# Side-chain choices in a minibinder against an archaeal phosphoesterase

The target was a phosphoesterase from a Candidatus Bathyarchaeota archaeon.

Target sequence: MRIGILSDSHDNLVNIEKAVKTLNQFSIDLAIHLGDYIAPFSIRRIGELLKTRLIGVFGNNDGDKYLILSNAKTYGFEIYDSPYMLNIDGYSILAMHGYSSKEFTKSLIHSLCLSGKYDVIMYGHTHEVHIEKIGKSLIINPGEVFGYLSGNASIAVLDLDGLKTEIVKL

Starting binder sequence: MSQKEREEIFQKGLERVARKAKKLAKSDEDALGAVSAYRQAFWYIYEMGVPREEALAKFVPKLPLQELKDLMVEAMENVAKAMQ

Predicted structure:
């Protein structure tokens, strides 16, 4: 199974379109959005273009959750409170956005890795690409789709067969 | 005006606000706050039909810097001109 991972799009419709078209070219089976979409323009653009299911979590800037869920329902997308646990192909996957500062979020991720409970931990919020294995856990931050904070826009593609991860620059 | 044309106007304003707010703000969090205020004001005015003055009164005072407040007013003026 191949998973497309994106985060922190902040209604940058141009980069959202590039991201979704890129994911479609990778023939992904599932998209995971780690939060800070933001509705309604982002969800409509994704829903019009994405060829797969999407599961997401809310980010700290997703203030109108009712509007986000209403638009997500139109496209059959499922969006949950962060954090959210997924079990896919026998792998335990924790999808989350982040909390408070970048430093606190990274500290929280490190602590979750030390628990030994998760095969994959996906997070956003920091707008920084992060691929690292700590113990049994593979950490994935796909970076930001937004592009204006880090100066780079990116997504990730995870192949569960061997837990192979690729960062794709937009 | 089509939905697509409205989204193009939104996108142009978003890019300008993001670039300027990054330079003006003292933190990335404040810059994102300005981007969020732009999006919310646009949505209130053009998707919900809230009067422009009312939407600006809701979102502009929350910004931490006068330069960001001035940027928001300018951005919404540019949107209003583009919508004509």
């Amino acid at each position: 199974m191949r998973i497309g991972i994106l985060s922190d799009s902040h209604d940058n419709l141009v980069n959202i379109e590039k991201a979704v078209k890129t994911l479609n070219q990778f023939s992904i089976d599932l998209a995971i959005h780690l939060g800070d979409y933001i509705a309604p323009f982002s969800i409509r653009r994704i829903g019009e273009l994405l060829k797969t299911r999407l599961i997401g979590v809310f980010g700290n800037n997703d203030g109108d959750k009712y509007l986000i869920l209403s638009n997500a329902k139109t496209y059959g997308f499922e969006i949950y409170d962060s954090p959210y646990m997924l079990n896919i192909d026998g792998y335990s996957i924790l999808a989350m956005h982040g909390y408070s500062s970048k430093e606190f979020t990274k500290s929280l991720i490190h602590s979750l890795c030390l628990s030994g409970k998760y095969d994959v931990i996906m997070y956003g919020h920091t707008h920084e690409v992060h691929i690292e294995k700590i113990g049994k856990s593979l950490i994935i931050n796909p970076g930001e789709v937004f592009g204006y904070l880090s100066g780079n826009a990116s997504i990730a593609v995870l192949d569960l067969d061997g837990l192979k991860t690729e960062i794709v620059k937009l | 005006m089509s939905q697509k044309e409205r989204e193009e106007i939104f996108q142009k304003g978003l890019e300008r606000v993001a670039r300027k707010a990054k330079k003006l703000a003292k933190s990335d969090e404040d810059a994102l706050g300005a981007v969020s205020a732009y999006r919310q004001a646009f949505w209130y005015i053009y998707e919900m039909g809230v009067p422009r003055e009312e939407a600006l009164a809701k979102f502009v005072p929350k910004l931490p810097l006068q330069e960001l407040k001035d940027l928001m007013v300018e951005a919404m003026e540019n949107v209003a001109k583009a919508m004509q």

All structures here were computed, so every binding effect is a prediction rather than a measurement.

## 1. E15F/A18L/D28Y

The E15F/A18L/D28Y variant underperformed the working design, initially the starting sequence, in predicted binding. On the binder's first helix, E15 had rested against target Y148, and A18 against target F146 and Y148. On its second, D28 had formed a salt bridge with target K102. The larger side chains may have crowded this edge, but the candidate could not be placed reliably, leaving the cause open.

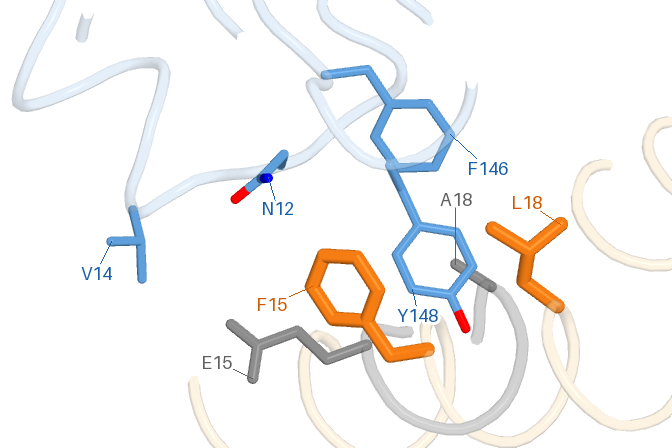
A18L and E15F near target N12, V14, F146 and Y148, with old side chains gray, new ones orange and target residues blue. These views use one predicted model apiece and draw its polar contacts as dashes; the discussion ignores those that don't recur across predictions.

## 2. L14A/E15Q/E47R

Carrying L14A/E15Q/E47R, the binder was predicted to bind far worse than the working design. Binder L14, E15 and E47 had touched target N12, Y148 and F41, respectively. No dependable complex emerged, though putting arginine near target R44 could have introduced repulsion.

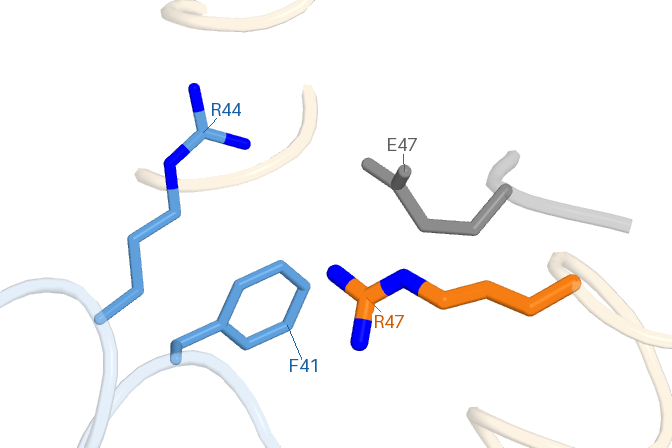
E47R beside target F41 and R44.

## 3. L32I

For L32I, predicted affinity declined from that of the working design. Binder L32, on the second helix, had nestled among target H10, H127, F146 and L149. Isoleucine is just as large but branches closer to the backbone, so shape probably mattered here, although the variant's placement was too uncertain to confirm this.

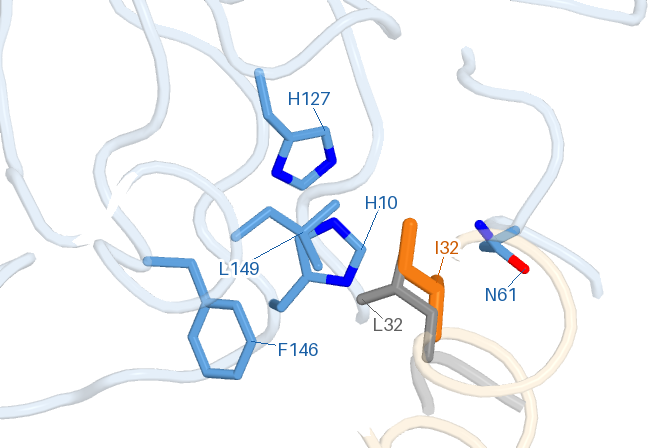
L32I among target H10, N61, H127, F146 and L149.

## 4. K22L/R39L

The K22L/R39L variant fell far short of the working design in predicted binding. Binder K22 had hydrogen-bonded to the backbone of target L149, and binder R39 to that of target A39. Leucine's side chain can make neither bond. With no trustworthy model of the complex, neither mutation could be singled out.

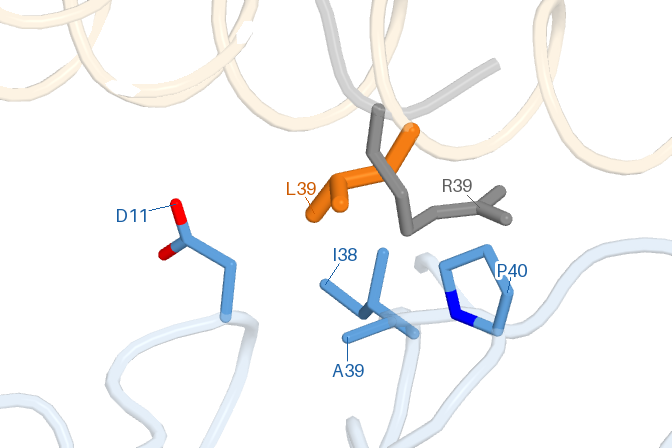
R39L near target D11, I38, A39 and P40.

## 5. Q3G/Q11L/L32A

With Q3G/Q11L/L32A, the binder was expected to bind far worse than the working design. Binder Q3 had only grazed the target, but Q11 had hydrogen-bonded to target N12 and the L13 backbone. Leucine cannot supply those bonds, alanine would fill less of the space at binder position 32, and glycine tends to loosen helices. These remained possibilities, since no binding arrangement was convincing.

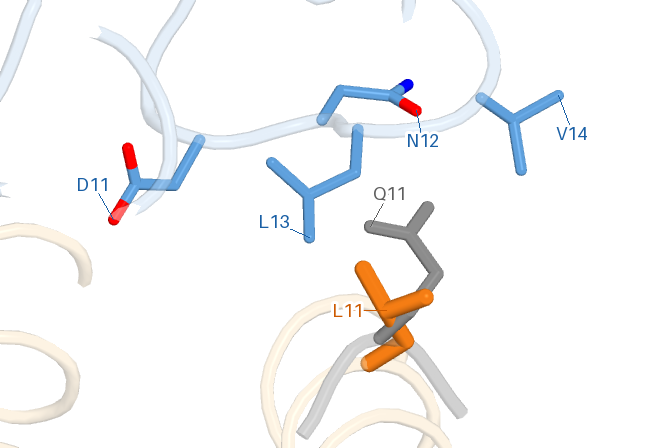
Q11L beside target D11, N12, L13 and V14.

## 6. Q3R/Q11S

Q3R/Q11S improved predicted affinity over the working design and replaced it. Binder R3 formed a salt bridge with target E48, despite lying near the like-charged target R44. Binder S11 gave up glutamine's hydrogen bonds and only brushed target L13. The new charge pair plausibly outweighed that loss, but neither mutation was tested alone.

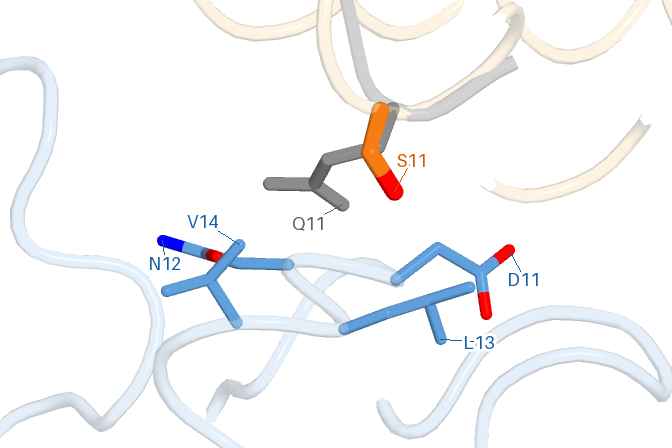
Q11S beside target D11, N12, L13 and V14.

## 7. D28I

The D28I variant trailed the working design in predicted binding. Both side chains made only glancing contact with target L149, so the contacts did not explain the decline. Isoleucine did remove a charge that had paired with target K102 in the starting model.

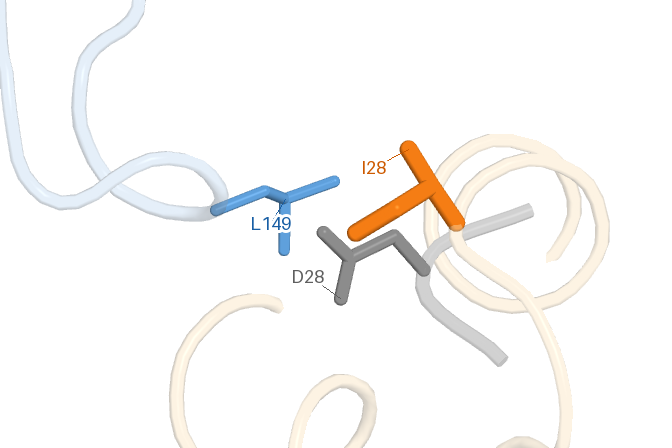
D28I next to target L149.

## 8. F10H/E47D

Bearing F10H/E47D, the binder was predicted to bind worse than the working design. Binder H10 kept phenylalanine's contacts with target D11 and F41 and added a hydrogen bond to D11. Binder D47 gained a salt bridge to target R44, while binder E7 lost its own. The new polar contacts may not have repaid the loss of a hydrophobic ring beside target F41.

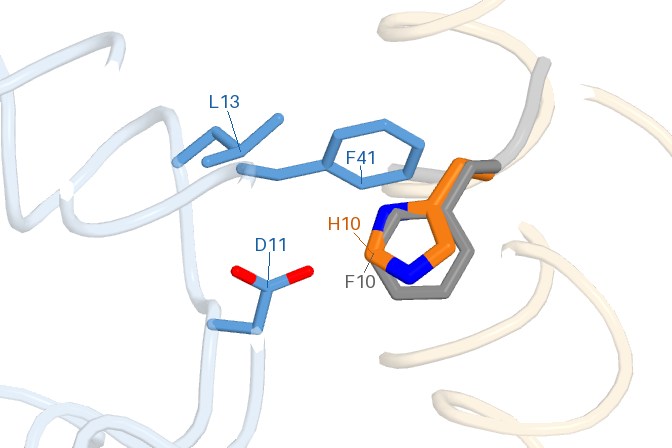
F10H near target D11, L13 and F41.

## 9. A31L/L32Q

With A31L/L32Q, computed affinity dropped below that of the working design. Binder L31 touched target L149, as alanine had, while binder Q32 lost leucine's contacts with target H10 and F146. Binder K22 also traded its backbone bond from target L149 to Y148. Poorer packing at position 32 was a reasonable suspect.

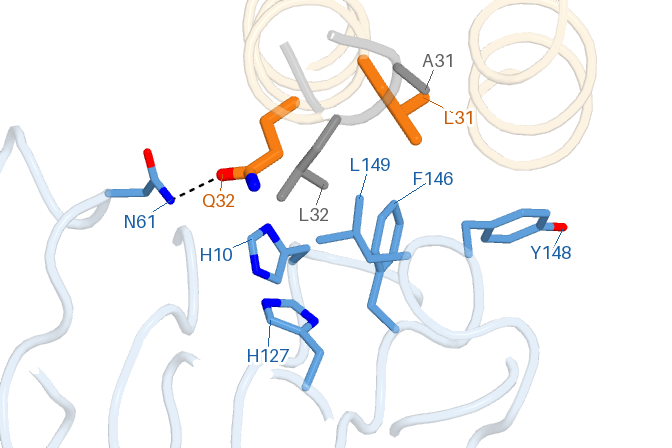
L32Q and A31L near target H10, H127, F146, Y148 and L149.

## 10. A31F

The A31F variant roughly paralleled the working design in predicted binding and was not kept. The ring extended this second-helix position's reach from target L149 to F146 and Y148. Binder D28 regained its salt bridge to target K102, while binder K22 stopped resting on L149. Broader contact alone brought no clear benefit.

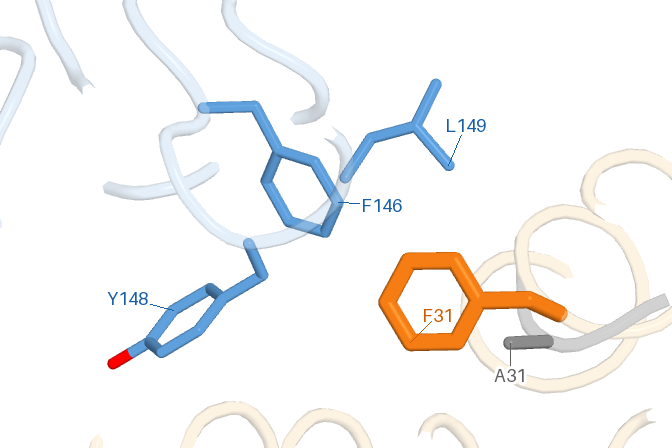
A31F beside target F146, Y148 and L149.

## 11. S11T/E15K/L32Q

Carrying S11T/E15K/L32Q, the binder was expected to bind worse than the working design. Binder T11 remained marginal to the interface, and K15 drew away from target Y148. Binder Q32 hydrogen-bonded to target H127 but gave up leucine's packing against target H10, F146 and L149, suggesting that a polar bond was a poor substitute.

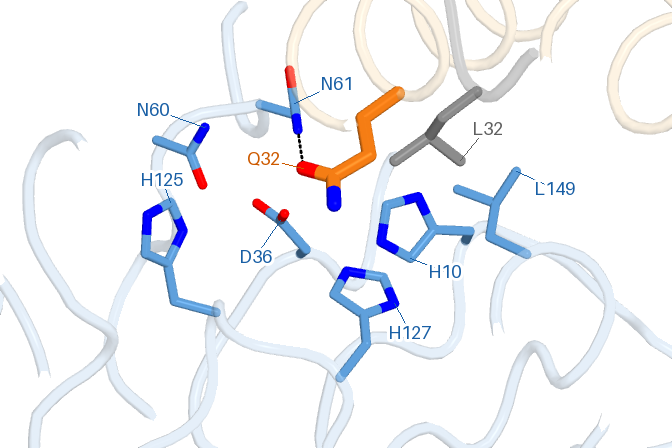
L32Q near target H10, N61, H125, H127 and L149.

## 12. E7D/S11Q/A31F

For E7D/S11Q/A31F, predicted affinity rose above that of the working design, and all three mutations were carried forward. Binder D7 lost contact with target F41 but kept the salt bridges to target R44 and R45. Restored binder Q11 again bonded to target N12 and the L13 backbone, and binder F31 lay against target F146, Y148 and L149. Because A31F alone had changed little, the gain presumably involved the other mutations or the combination.

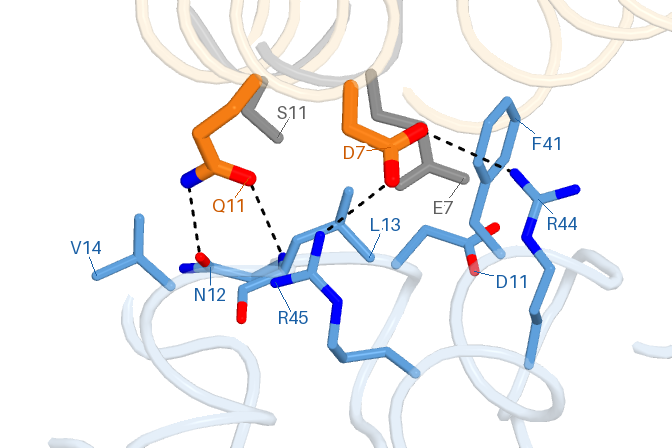
E7D and S11Q near target N12, L13, V14, F41, R44 and R45.

## 13. S36N

The S36N variant about matched the working design in predicted binding and was set aside. Binder S36, on the second helix, had no consistent partner, and asparagine only skimmed target I38, consistent with a position contributing little.

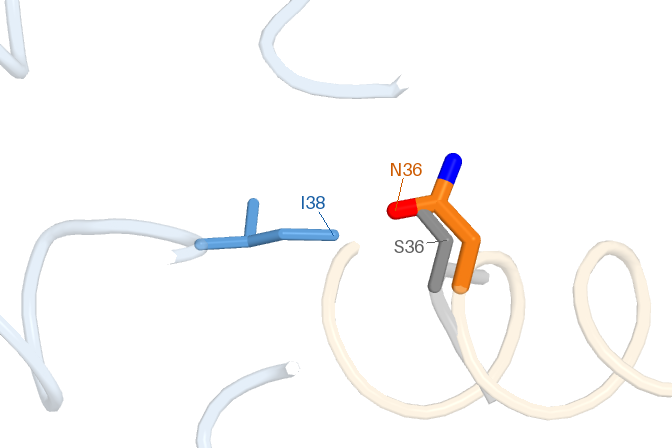
S36N next to target I38.

## 14. R39S

With R39S, the binder was predicted to bind far better than the working design, and this candidate took its place. Binder R39 had spread across target D11, I38, A39 and F41, forming a salt bridge with D11. Serine touched only D11, through a hydrogen bond and close packing.

Elsewhere, binder S36 and Q40 now reached target I38, and binder Y44 hydrogen-bonded to target D64. A small polar residue probably let the second helix settle closer while still satisfying the aspartate. Leucine, tried earlier alongside K22L, was both bulkier and nonpolar.

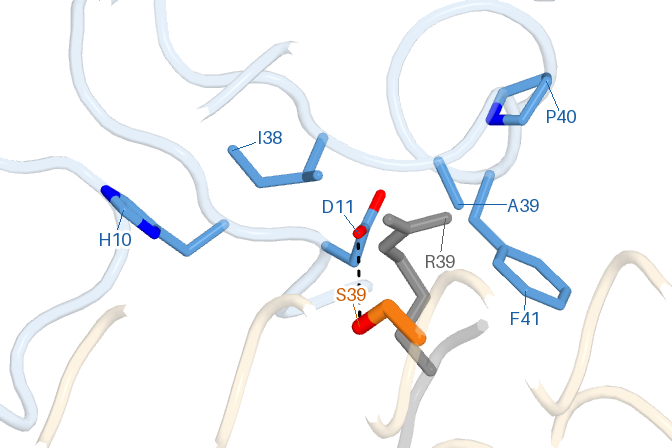
R39S among target H10, D11, I38, A39, P40 and F41.

## 15. K22M/F31I/L32F

K22M/F31I/L32F lowered computed affinity relative to the working design. Binder M22 leaned on target Y148 but lacked lysine's bonds to the Y148 and L149 backbone. Binder I31 retained only a faint touch on target L149, and binder F32 exchanged target F146 for L149. Binder S36 and Q40 also left target I38, so the cost may have been spread along the interface.

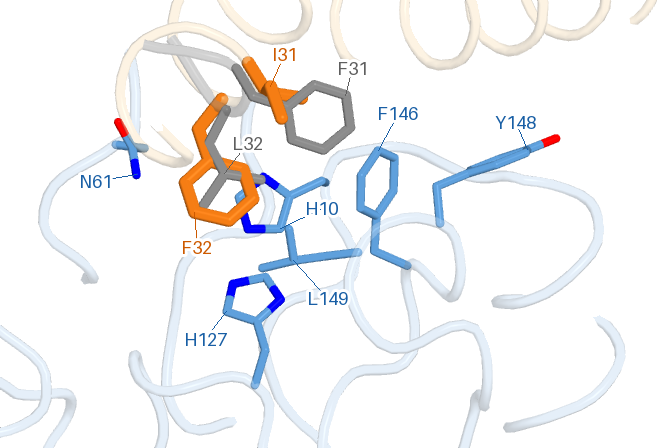
L32F and F31I near target H10, H127, F146, Y148 and L149.

## 16. D7E/W43E/E47R

The D7E/W43E/E47R variant lagged far behind the working design in predicted binding. Binder W43 had covered target P40, F41, R44 and L67, whereas glutamate reached only P40. Binder positions 7 and 47 both lost salt bridges to target R44, and the second helix's contacts with target I38 and D64 disappeared. Lost hydrophobic burial and charge pairing probably both contributed.

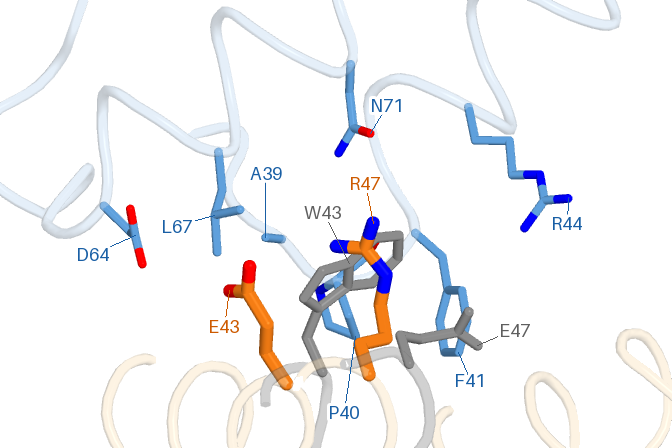
W43E and E47R near target P40, F41, R44, D64 and L67.

## 17. S36N

Carrying S36N, now alongside S39, the binder was predicted to bind much like the working design, which was retained. Asparagine preserved serine's contact with target I38 and added a hydrogen bond to target H10. That bond may merely have replaced one to water.

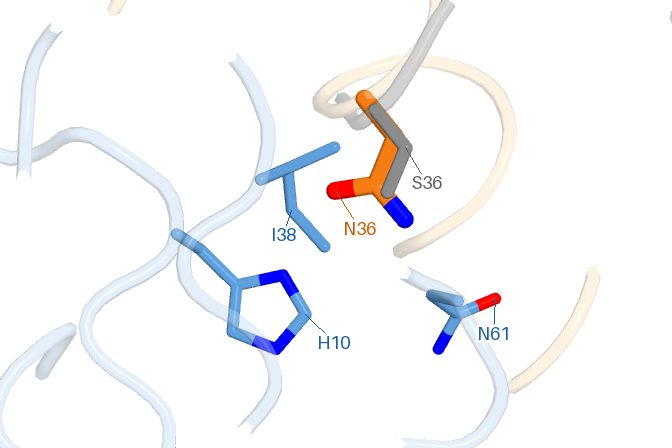
S36N near target H10, I38 and N61.

## 18. L14S

For L14S, predicted affinity declined from that of the working design. Binder L14, on the first helix, had lain against target N12, while serine made no lasting contact. As with the earlier alanine, the side chain was probably too short to fill this space, although serine's weaker preference for helices could also have mattered.

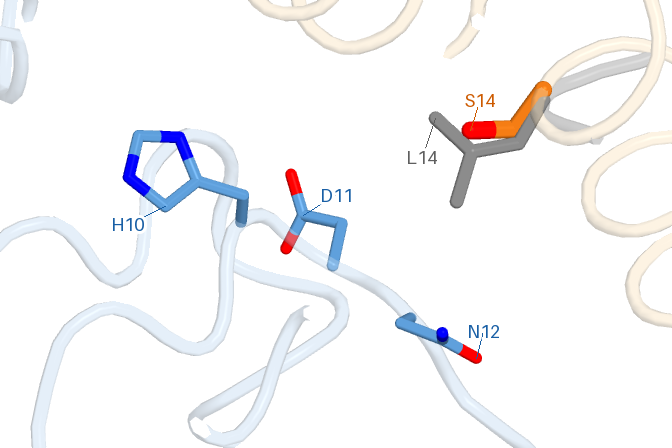
L14S near target H10, D11 and N12.

## The resulting design

The best design came from candidate 14 and differed from the start by Q3R/E7D/A31F/R39S. Its interface was modeled with confidence, and its predicted binding was far better than the starting binder's.

Final binder sequence: MSRKERDEIFQKGLERVARKAKKLAKSDEDFLGAVSAYSQAFWYIYEMGVPREEALAKFVPKLPLQELKDLMVEAMENVAKAMQ

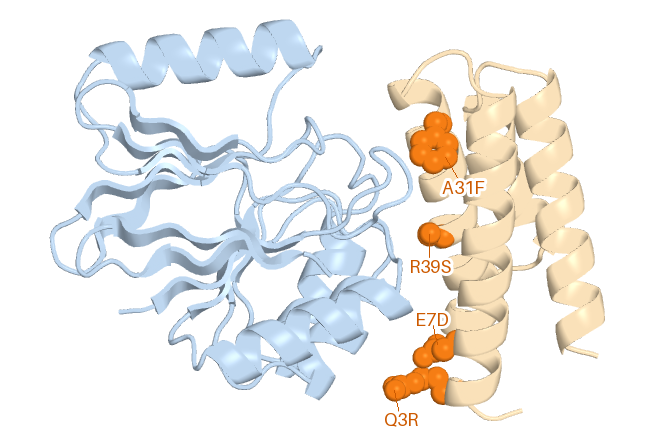
The final complex, with the target pale blue, the binder pale orange and side chains that differ from the start as orange spheres.

## What the predictions favored

The clearest preference was for a small hydrogen-bonding residue at binder position 39, facing target D11. Single mutations also supported leucine at binder position 32, against target H10, H127 and F146, leucine at 14, against target N12, and aspartate over isoleucine at 28, near target K102.

Evidence from combined mutations was less direct. It favored aromatic binder residues F10 and W43 around target F41, acids at binder positions 7 and 47 facing the target's R44/R45 patch, and binder R3 paired with target E48. Binder Q11 and K22 supplied hydrogen bonds to the target backbone. Binder F31 covered target F146, Y148 and L149 but was about neutral alone, and position 36 accepted serine or asparagine.

The predictions argued against bulk at binder position 39, reshaping L32 or shortening L14. More tentatively, they disfavored arginine at 47 and trading hydrophobic packing for charged or polar groups, even where a new hydrogen bond formed.